The target was the protein component of ribonuclease P from Gammaproteobacteria.

Target sequence: MLARLNLPRSARLLKGAEFKAVFDRRRATANELFRIHYADADHARLGMAVSRRVSPRAVVRNRIRRQIRESFRLRRLHLAPMHYVVLAKPAAAQANQAELRLALDQLWQRFNG

Starting minibinder sequence: MDKLYEEVKQDIIDAIDIGDSMGLLKDYKKGNKKAYILFLYNTVRKKYEGKSKEEFTKAFLKAIKKVLKQ

This is the structural model for those sequences.
Amino acid sequence: MLARLNLPRSARLLKGAEFKAVFDRRRATANELFRIHYADADHARLGMAVSRRVSPRAVVRNRIRRQIRESFRLRRLHLAPMHYVVLAKPAAAQANQAELRLALDQLWQRFNG
Amino acid sequence: MDKLYEEVKQDIIDAIDIGDSMGLLKDYKKGNKKAYILFLYNTVRKKYEGKSKEEFTKAFLKAIKKVLKQ
Repeated sequence: MLARLNLPRSARLLKGAEFKAVFDRRRATANELFRIHYADADHARLGMAVSRRVSPRAVVRNRIRRQIRESFRLRRLHLAPMHYVVLAKPAAAQANQAELRLALDQLWQRFNG
Repeated sequence: MDKLYEEVKQDIIDAIDIGDSMGLLKDYKKGNKKAYILFLYNTVRKKYEGKSKEEFTKAFLKAIKKVLKQ
């Protein structure tokens, strides 16, 4: 039961080629805080891009990454079978935990399936 | 046109953000700016192969100046 809430390596995109393959599909959706590029795949996998343009402070970037990862982990088994690359927008650096989570949940709802 | 320009601009920004986040691209401020711009052009061009090269290149040149104006 609890093991299904972990984010195993098989549910992550870790290599640049994997990110590029999703980016090249020219399919994306966004709100004020995040943009998600996506491509059809055999199961849901997550890549994260929180660049220094969002914040020069690593602690801020890691806080945002943690929220992205947690939002995906909690729903990954019910998402459409796609690879997802989530980019943070600069406004995400100003958002609190609840705002980050609401923005992510709104985007993930577009992929229930 | 304006839609193409805005789409290309966003794709340039996303490509930069992904590269920075993944360590795939060196910070262009420390490297060869011309080579970096060419890399971005070729990367983003792939998403627009259905558009004429002339139309895409015009939009790209306008967008890259805005994105990289420091």

All structures and binding outcomes here were predicted by a computer model of the interface, not measured.

The first step combined D17Y and K46A. In the binder's first helix, D17 hydrogen-bonded to target S51 and formed a salt bridge with R53; in its third helix, K46 paired with target D24 but lay near the like-charged K20. Predicted binding was weaker, and the starting design was kept. Y17 lay against target S51, R53, V54, L87 and P90, while A46 scarcely reached the target. The broader contact probably did not repay the loss of the salt bridges.

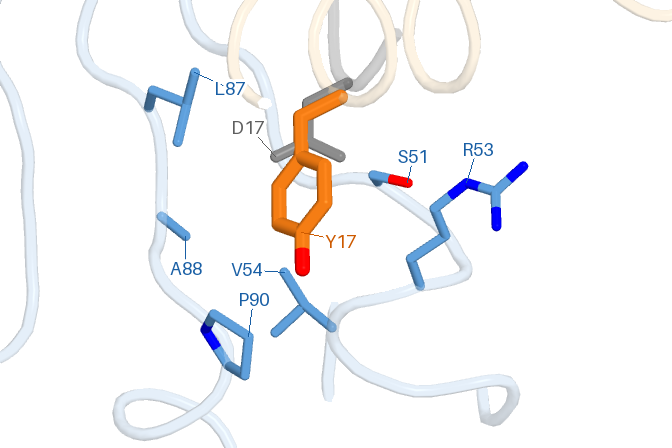
D17Y near target S51, R53, V54, L87 and P90, with the old side chain gray, the new one orange and target residues blue. These views use one predicted model apiece and draw its polar contacts as dashes; some don't hold up in repeat predictions, and the text doesn't count them.

Next, D11S shortened a first-helix residue that rested against target F23. Computed binding was about the same, and the substitution was not adopted. S11 only grazed F23, and binder K47 lost its hydrogen bond to that residue's backbone. An aspartate is a poor partner for a nonpolar ring, so its contact may have been worth little.

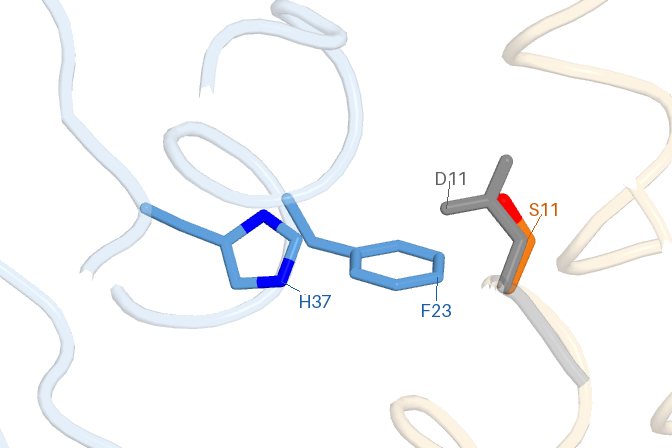
D11S beside target F23 and H37.

I18Y altered the first-helix isoleucine that sat against a hydrophobic patch formed by target F19, F23 and L87. The substitution was predicted to diminish binding greatly. The model could no longer place the binder reliably, leaving no new contacts to inspect. A rigid ring with a polar tip probably fitted poorly in the space that isoleucine had filled.

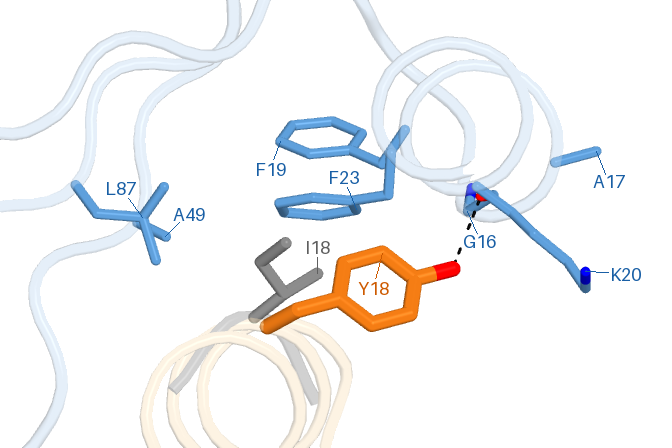
I18Y among target F19, F23, A49 and L87.

Two third-helix substitutions followed, K33I and K47R. K33 had no consistent partner, whereas K47 touched target F23, D24 and R26 and hydrogen-bonded to the F23 backbone. Predicted binding hardly moved, and neither was kept. R47 preserved the hydrogen bond and the contacts with F23 and R26, though not D24, suggesting that one long, positive side chain could stand in for the other.

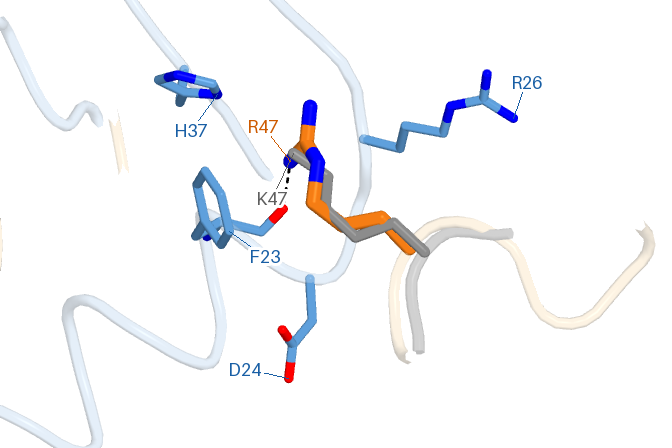
K47R with target F23, D24 and R26.

I13A and M22A trimmed two hydrophobic residues of the first helix. I13 only brushed target R53, while M22 leaned on target F19. Computed binding went down sharply, and no dependable bound structure emerged. Removing the methionine may have uncovered F19, although the loss of I13 could also have unsettled the binder's own fold.

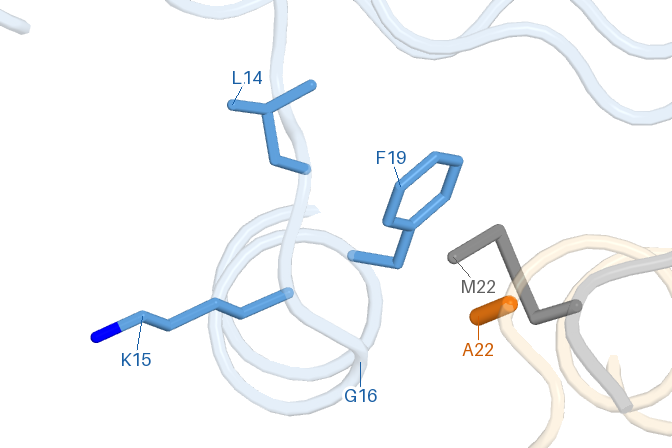
M22A near target L14, G16 and F19.

The next step paired S21F with M22V. Binder S21 touched target A49 and hydrogen-bonded to the V50 backbone, next to where binder M22 met target F19. The pair was predicted to weaken binding severely, and the binder's placement became uncertain. Phenylalanine lacks serine's hydroxyl, and valine is shorter than methionine and less suited to a helix; either change could have contributed.

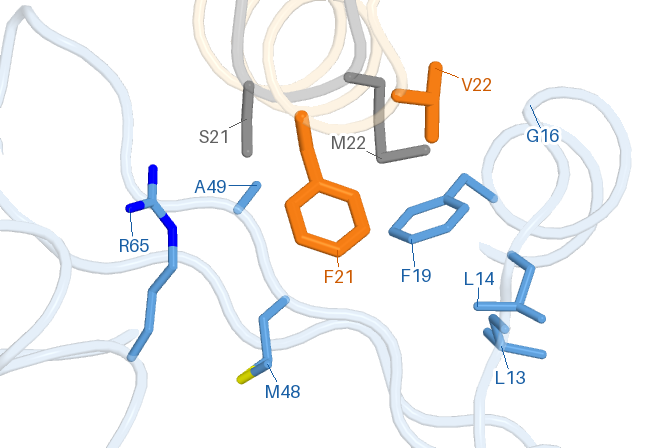
S21F and M22V with target F19, M48, A49 and R65.

I18W put the largest aromatic side chain where isoleucine had met target F19, F23 and L87. Predicted binding was much weaker, with no trustworthy arrangement of the complex. Together with the tyrosine result, this suggested that the patch could not accommodate a bulky ring at this position.

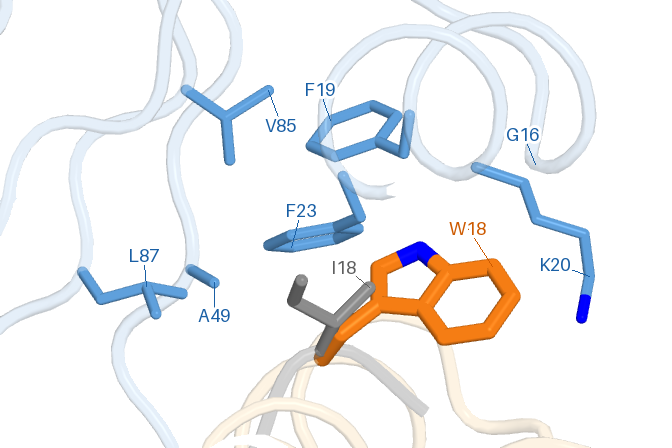
I18W among target F19, F23, V85 and L87.

Q10Y and D14L replaced two first-helix partners of target R35. Q10 hydrogen-bonded to it, while D14 formed a salt bridge with it, hydrogen-bonded to target H37 and touched F23 and L87. Computed binding went far down, and the model found no convincing complex. Disruption of the polar network around R35 was a likely cause, though the two substitutions could not be judged separately.

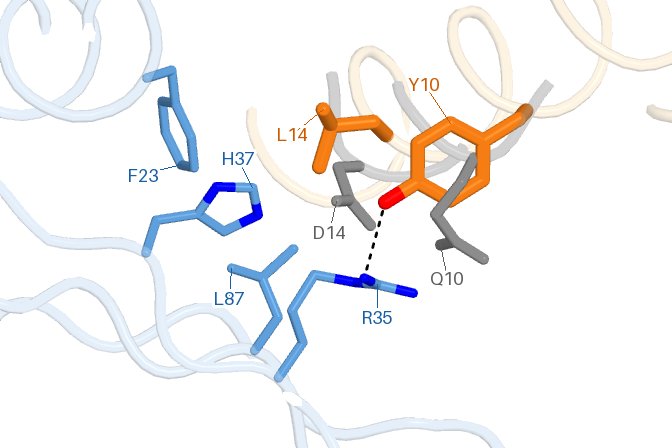
Q10Y and D14L facing target F23, R35, H37 and L87.

D14V and I18M then changed both the aspartate that held target R35 and H37 and the isoleucine on the hydrophobic patch. They were predicted to diminish binding substantially. No reliable contacts could be read, but valine cannot supply a carboxylate's charge or hydrogen bonds, and flexible methionine may have matched the patch less well.

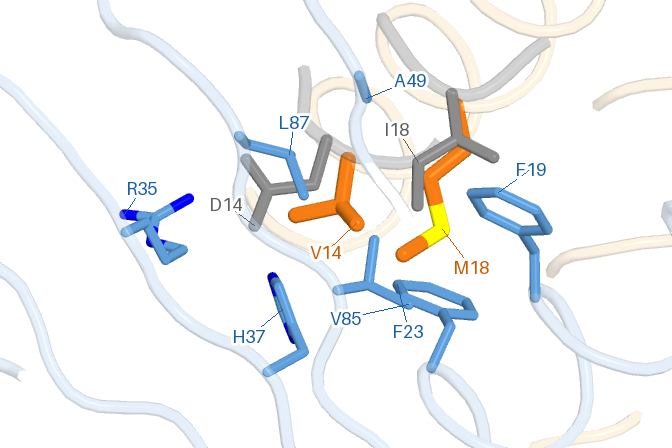
D14V and I18M with target F19, F23, R35, H37 and L87.

D14R reversed the charge facing target R35, and L24F enlarged a second-helix residue that lightly touched target G16. Predicted binding was far weaker, and the binder had no well-defined position. Repulsion between binder R14 and target R35 was a plausible reason, with the extra bulk at binder position 24 another possibility.

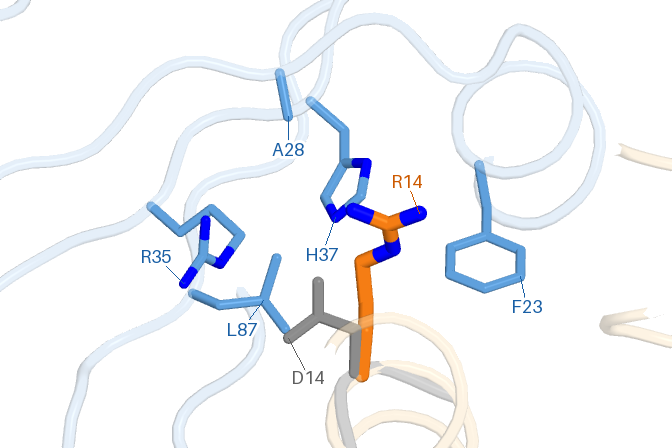
D14R, overlaid on the earlier design's pose, near target F23, R35 and H37.

S21F was then tried with D27Y. S21 contacted target A49 and the V50 backbone, while D27, in the second helix, made no lasting contact. Computed binding went down. F21 lay against target F19 and A49 without the hydrogen bond to V50, Y27 found no partner, and binder D20 stopped packing against target R52. The site around binder position 21 seemed to prefer a side chain able to bond to the target backbone.

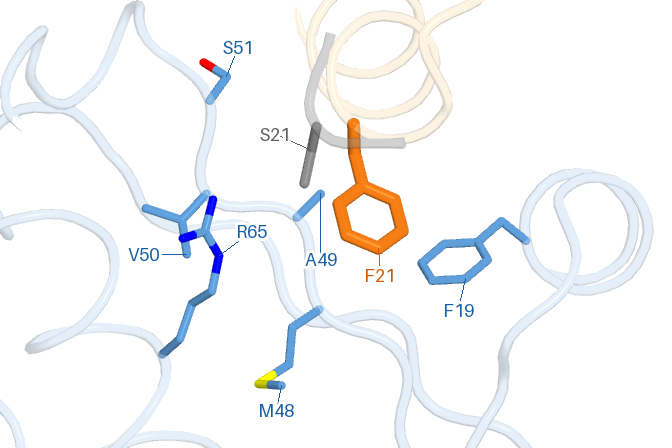
S21F beside target F19, A49 and V50.

D17I and I18K made a charged position nonpolar and its nonpolar neighbor charged. D17 had engaged target S51 and R53, and I18 target F19, F23 and L87. This step was predicted to weaken binding greatly and gave no credible bound structure. It probably sacrificed a salt bridge while pressing a charge into a hydrophobic surface. The starting sequence remained the best design so far.

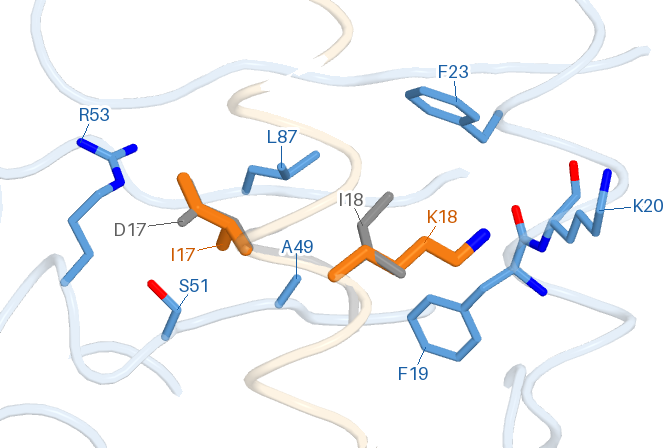
D17I and I18K, overlaid on the earlier design's pose, with target F19, F23, S51, R53 and L87.

S21E came next, together with K51D. S21 touched target A49 and bonded to the V50 backbone, whereas K51, in a binder loop, had no regular partner. Predicted binding was stronger, and this became the best design so far. E21 retained the serine's contacts, reached target M48 and formed a salt bridge with R65. D51 paired with target R26, although binder A15 lost contact with target F23. Matching acidic side chains to these arginines probably explained the gain, but neither substitution could be credited alone.

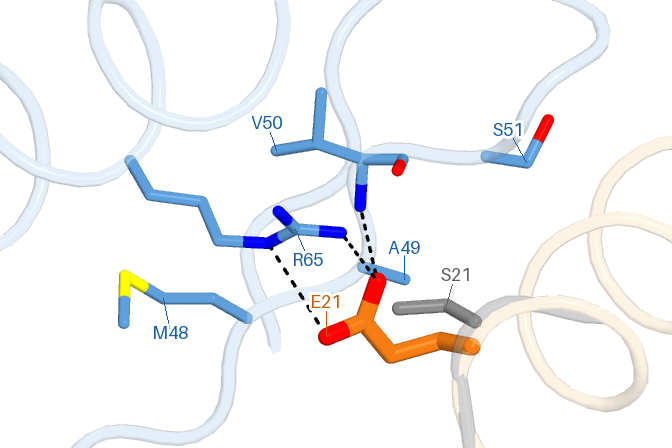
S21E with target M48, A49, V50 and R65.

On this new background, I13L and E21Y replaced the isoleucine that skimmed target R53 and the glutamate that linked target V50 and R65. Computed binding went down steeply. L13 now rested on R53, and Y21 still touched target M48 and A49, but the backbone hydrogen bond and salt bridge were gone. As with phenylalanine earlier, an aromatic ring at position 21 appeared to be a poor exchange for polar bonds.

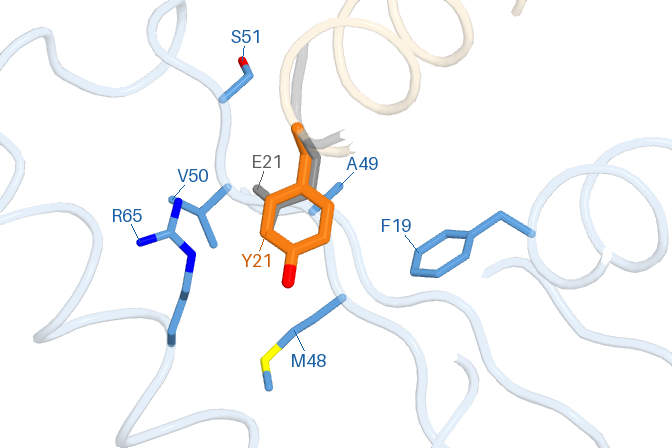
E21Y with target M48, A49, V50 and R65.

D17Y was next combined with I18L, changing the partner of target S51 and R53 and the residue on target F19, F23 and L87. The combination was predicted to diminish binding and was set aside. Y17 spread over target S51, R53, V54 and P90 without the aspartate's polar bonds, and L18 no longer reached F19. Binder D20 also traded its hydrogen bond to the target R52 backbone for one to S51. The losses at either substituted position may have outweighed the added packing.

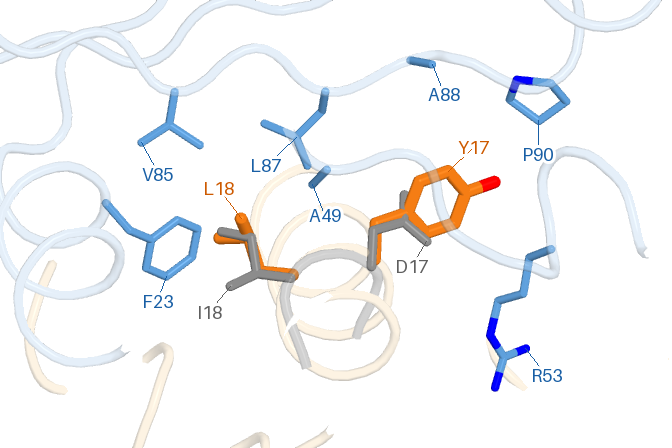
D17Y and I18L near target F23, R53, L87 and P90.

T43Y and K47A reshaped the third helix. T43 made only glancing contact with target K20, F23 and D24, while K47 lay along target F23, D24 and R26 and bonded to the F23 backbone. The pair was predicted to boost binding, and both were carried forward. Y43 settled against K20 and F23, with a backbone hydrogen bond to K20; A47 still touched F23 and D24 and made a backbone hydrogen bond with R26. That arginine also switched its salt bridge from binder D51 to D11. A larger residue at 43 and a smaller one a turn away may together have seated the helix more snugly.

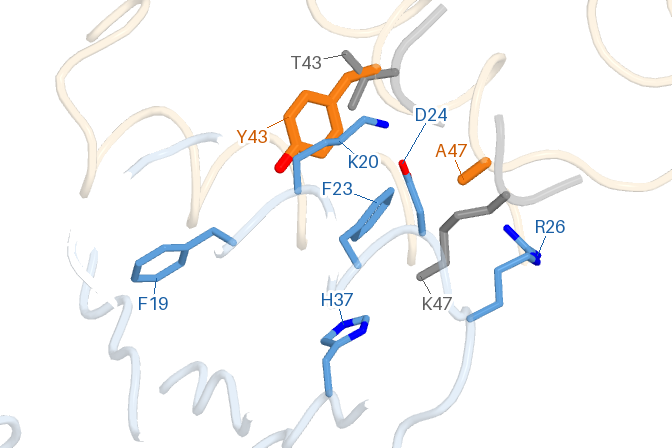
T43Y and K47A against target K20, F23, D24 and R26.

I18M was then tested alone, at the position facing target F19, F23 and L87. Predicted binding was weaker, so isoleucine stayed. M18 kept those partners and added target H37 and V85, while binder E7 lost its salt bridge with target R26. Touching more residues did not ensure a better fit, and the compact, branched shape of isoleucine probably mattered.

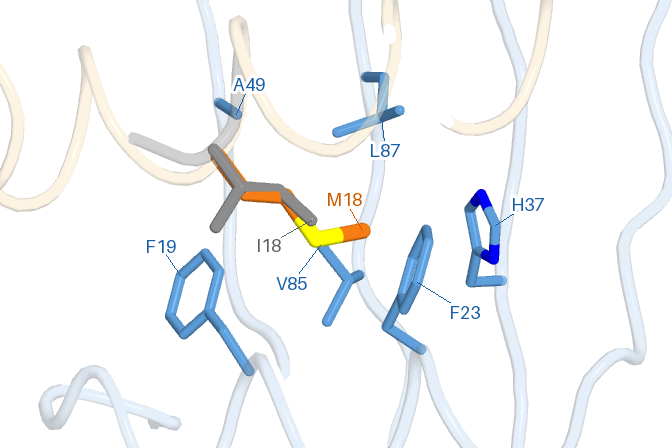
I18M among target F19, F23, H37, V85 and L87.

D14F, also made alone, replaced the aspartate that bonded to target R35 and H37 at the edge of the hydrophobic patch. Computed binding went down by a wide margin. F14 contacted target F23, H37, V85 and L87 but could form neither polar bond. Binder E7, Q10 and I18 also lost contacts with target R26, R35 and F23, respectively. Like the other replacements of D14, this pointed to a need for the carboxylate despite the nonpolar residues nearby.

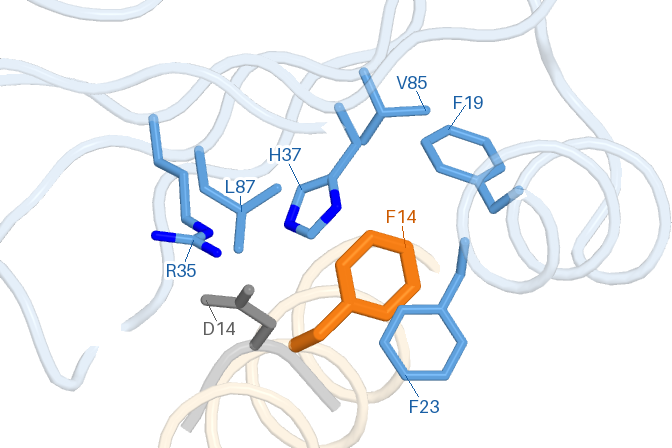
D14F with target F23, R35, H37, V85 and L87.

D2S changed a loop residue near the binder's amino terminus that had no stable contact with the target. It was predicted to strengthen binding and was kept. S2 made no stable contact either. Elsewhere, binder V44, K46 and Y48 gained packing against target F23, D24 and R26, respectively, while binder D14 and A47 left F23 and binder D11 lost its salt bridge with R26. These scattered shifts did not clearly explain the result.

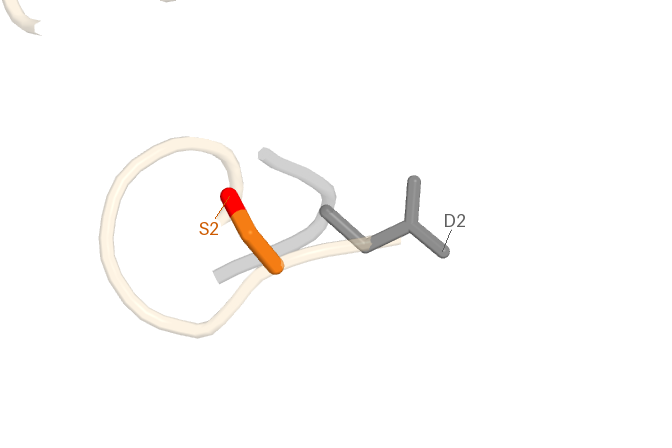
D2S, with no target residue near enough to be drawn.

That step gave the best design overall, which carried D2S, S21E, T43Y, K47A and K51D. Its predicted binding was far stronger than that of the starting design, and its confidently modelled interface again included the salt bridge between binder D51 and target R26.

Final sequence: MSKLYEEVKQDIIDAIDIGDEMGLLKDYKKGNKKAYILFLYNYVRKAYEGDSKEEFTKAFLKAIKKVLKQ

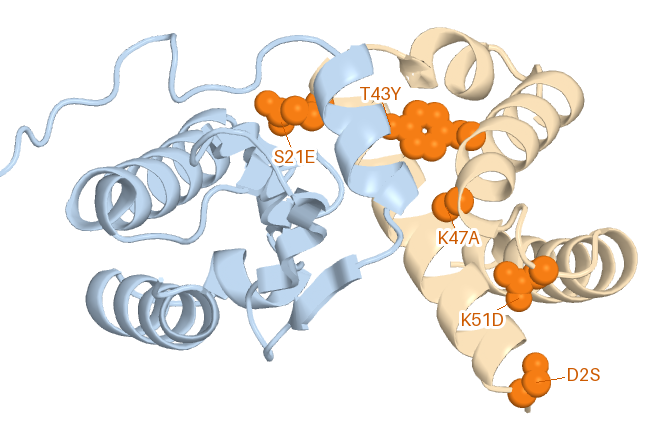
The whole final complex, with the target pale blue, the binder pale orange and the side chains that differ from the start as orange spheres.

Taken together, the predictions favored a binder whose first helix covered the target's hydrophobic patch and surrounded it with acidic side chains. At the center, binder I18 met target F19, F23 and L87, with binder M22 also covering F19. Around them, binder D14 paired with target R35 and H37, D17 with target S51 and R53, and E21 with target R65 and the V50 backbone. Binder E7 and D20 formed further salt bridges with target R26 and R52, although neither was varied. On the third helix, the predictions favored an aromatic residue at 43 together with a small one at 47, and an aspartate at loop position 51 offered target R26 another partner.

The changes to avoid, by the same predictions, were bulky rings or methionine at binder position 18 and loss of the carboxylate at 14. Evidence from paired substitutions also argued against a charge at 18, a shorter side chain at 22, an aromatic residue at 21 and replacement of the aspartate at 17. Wherever a first-helix acid already met a target arginine, keeping that pair was predicted to serve binding better than exchanging it for more hydrophobic contact.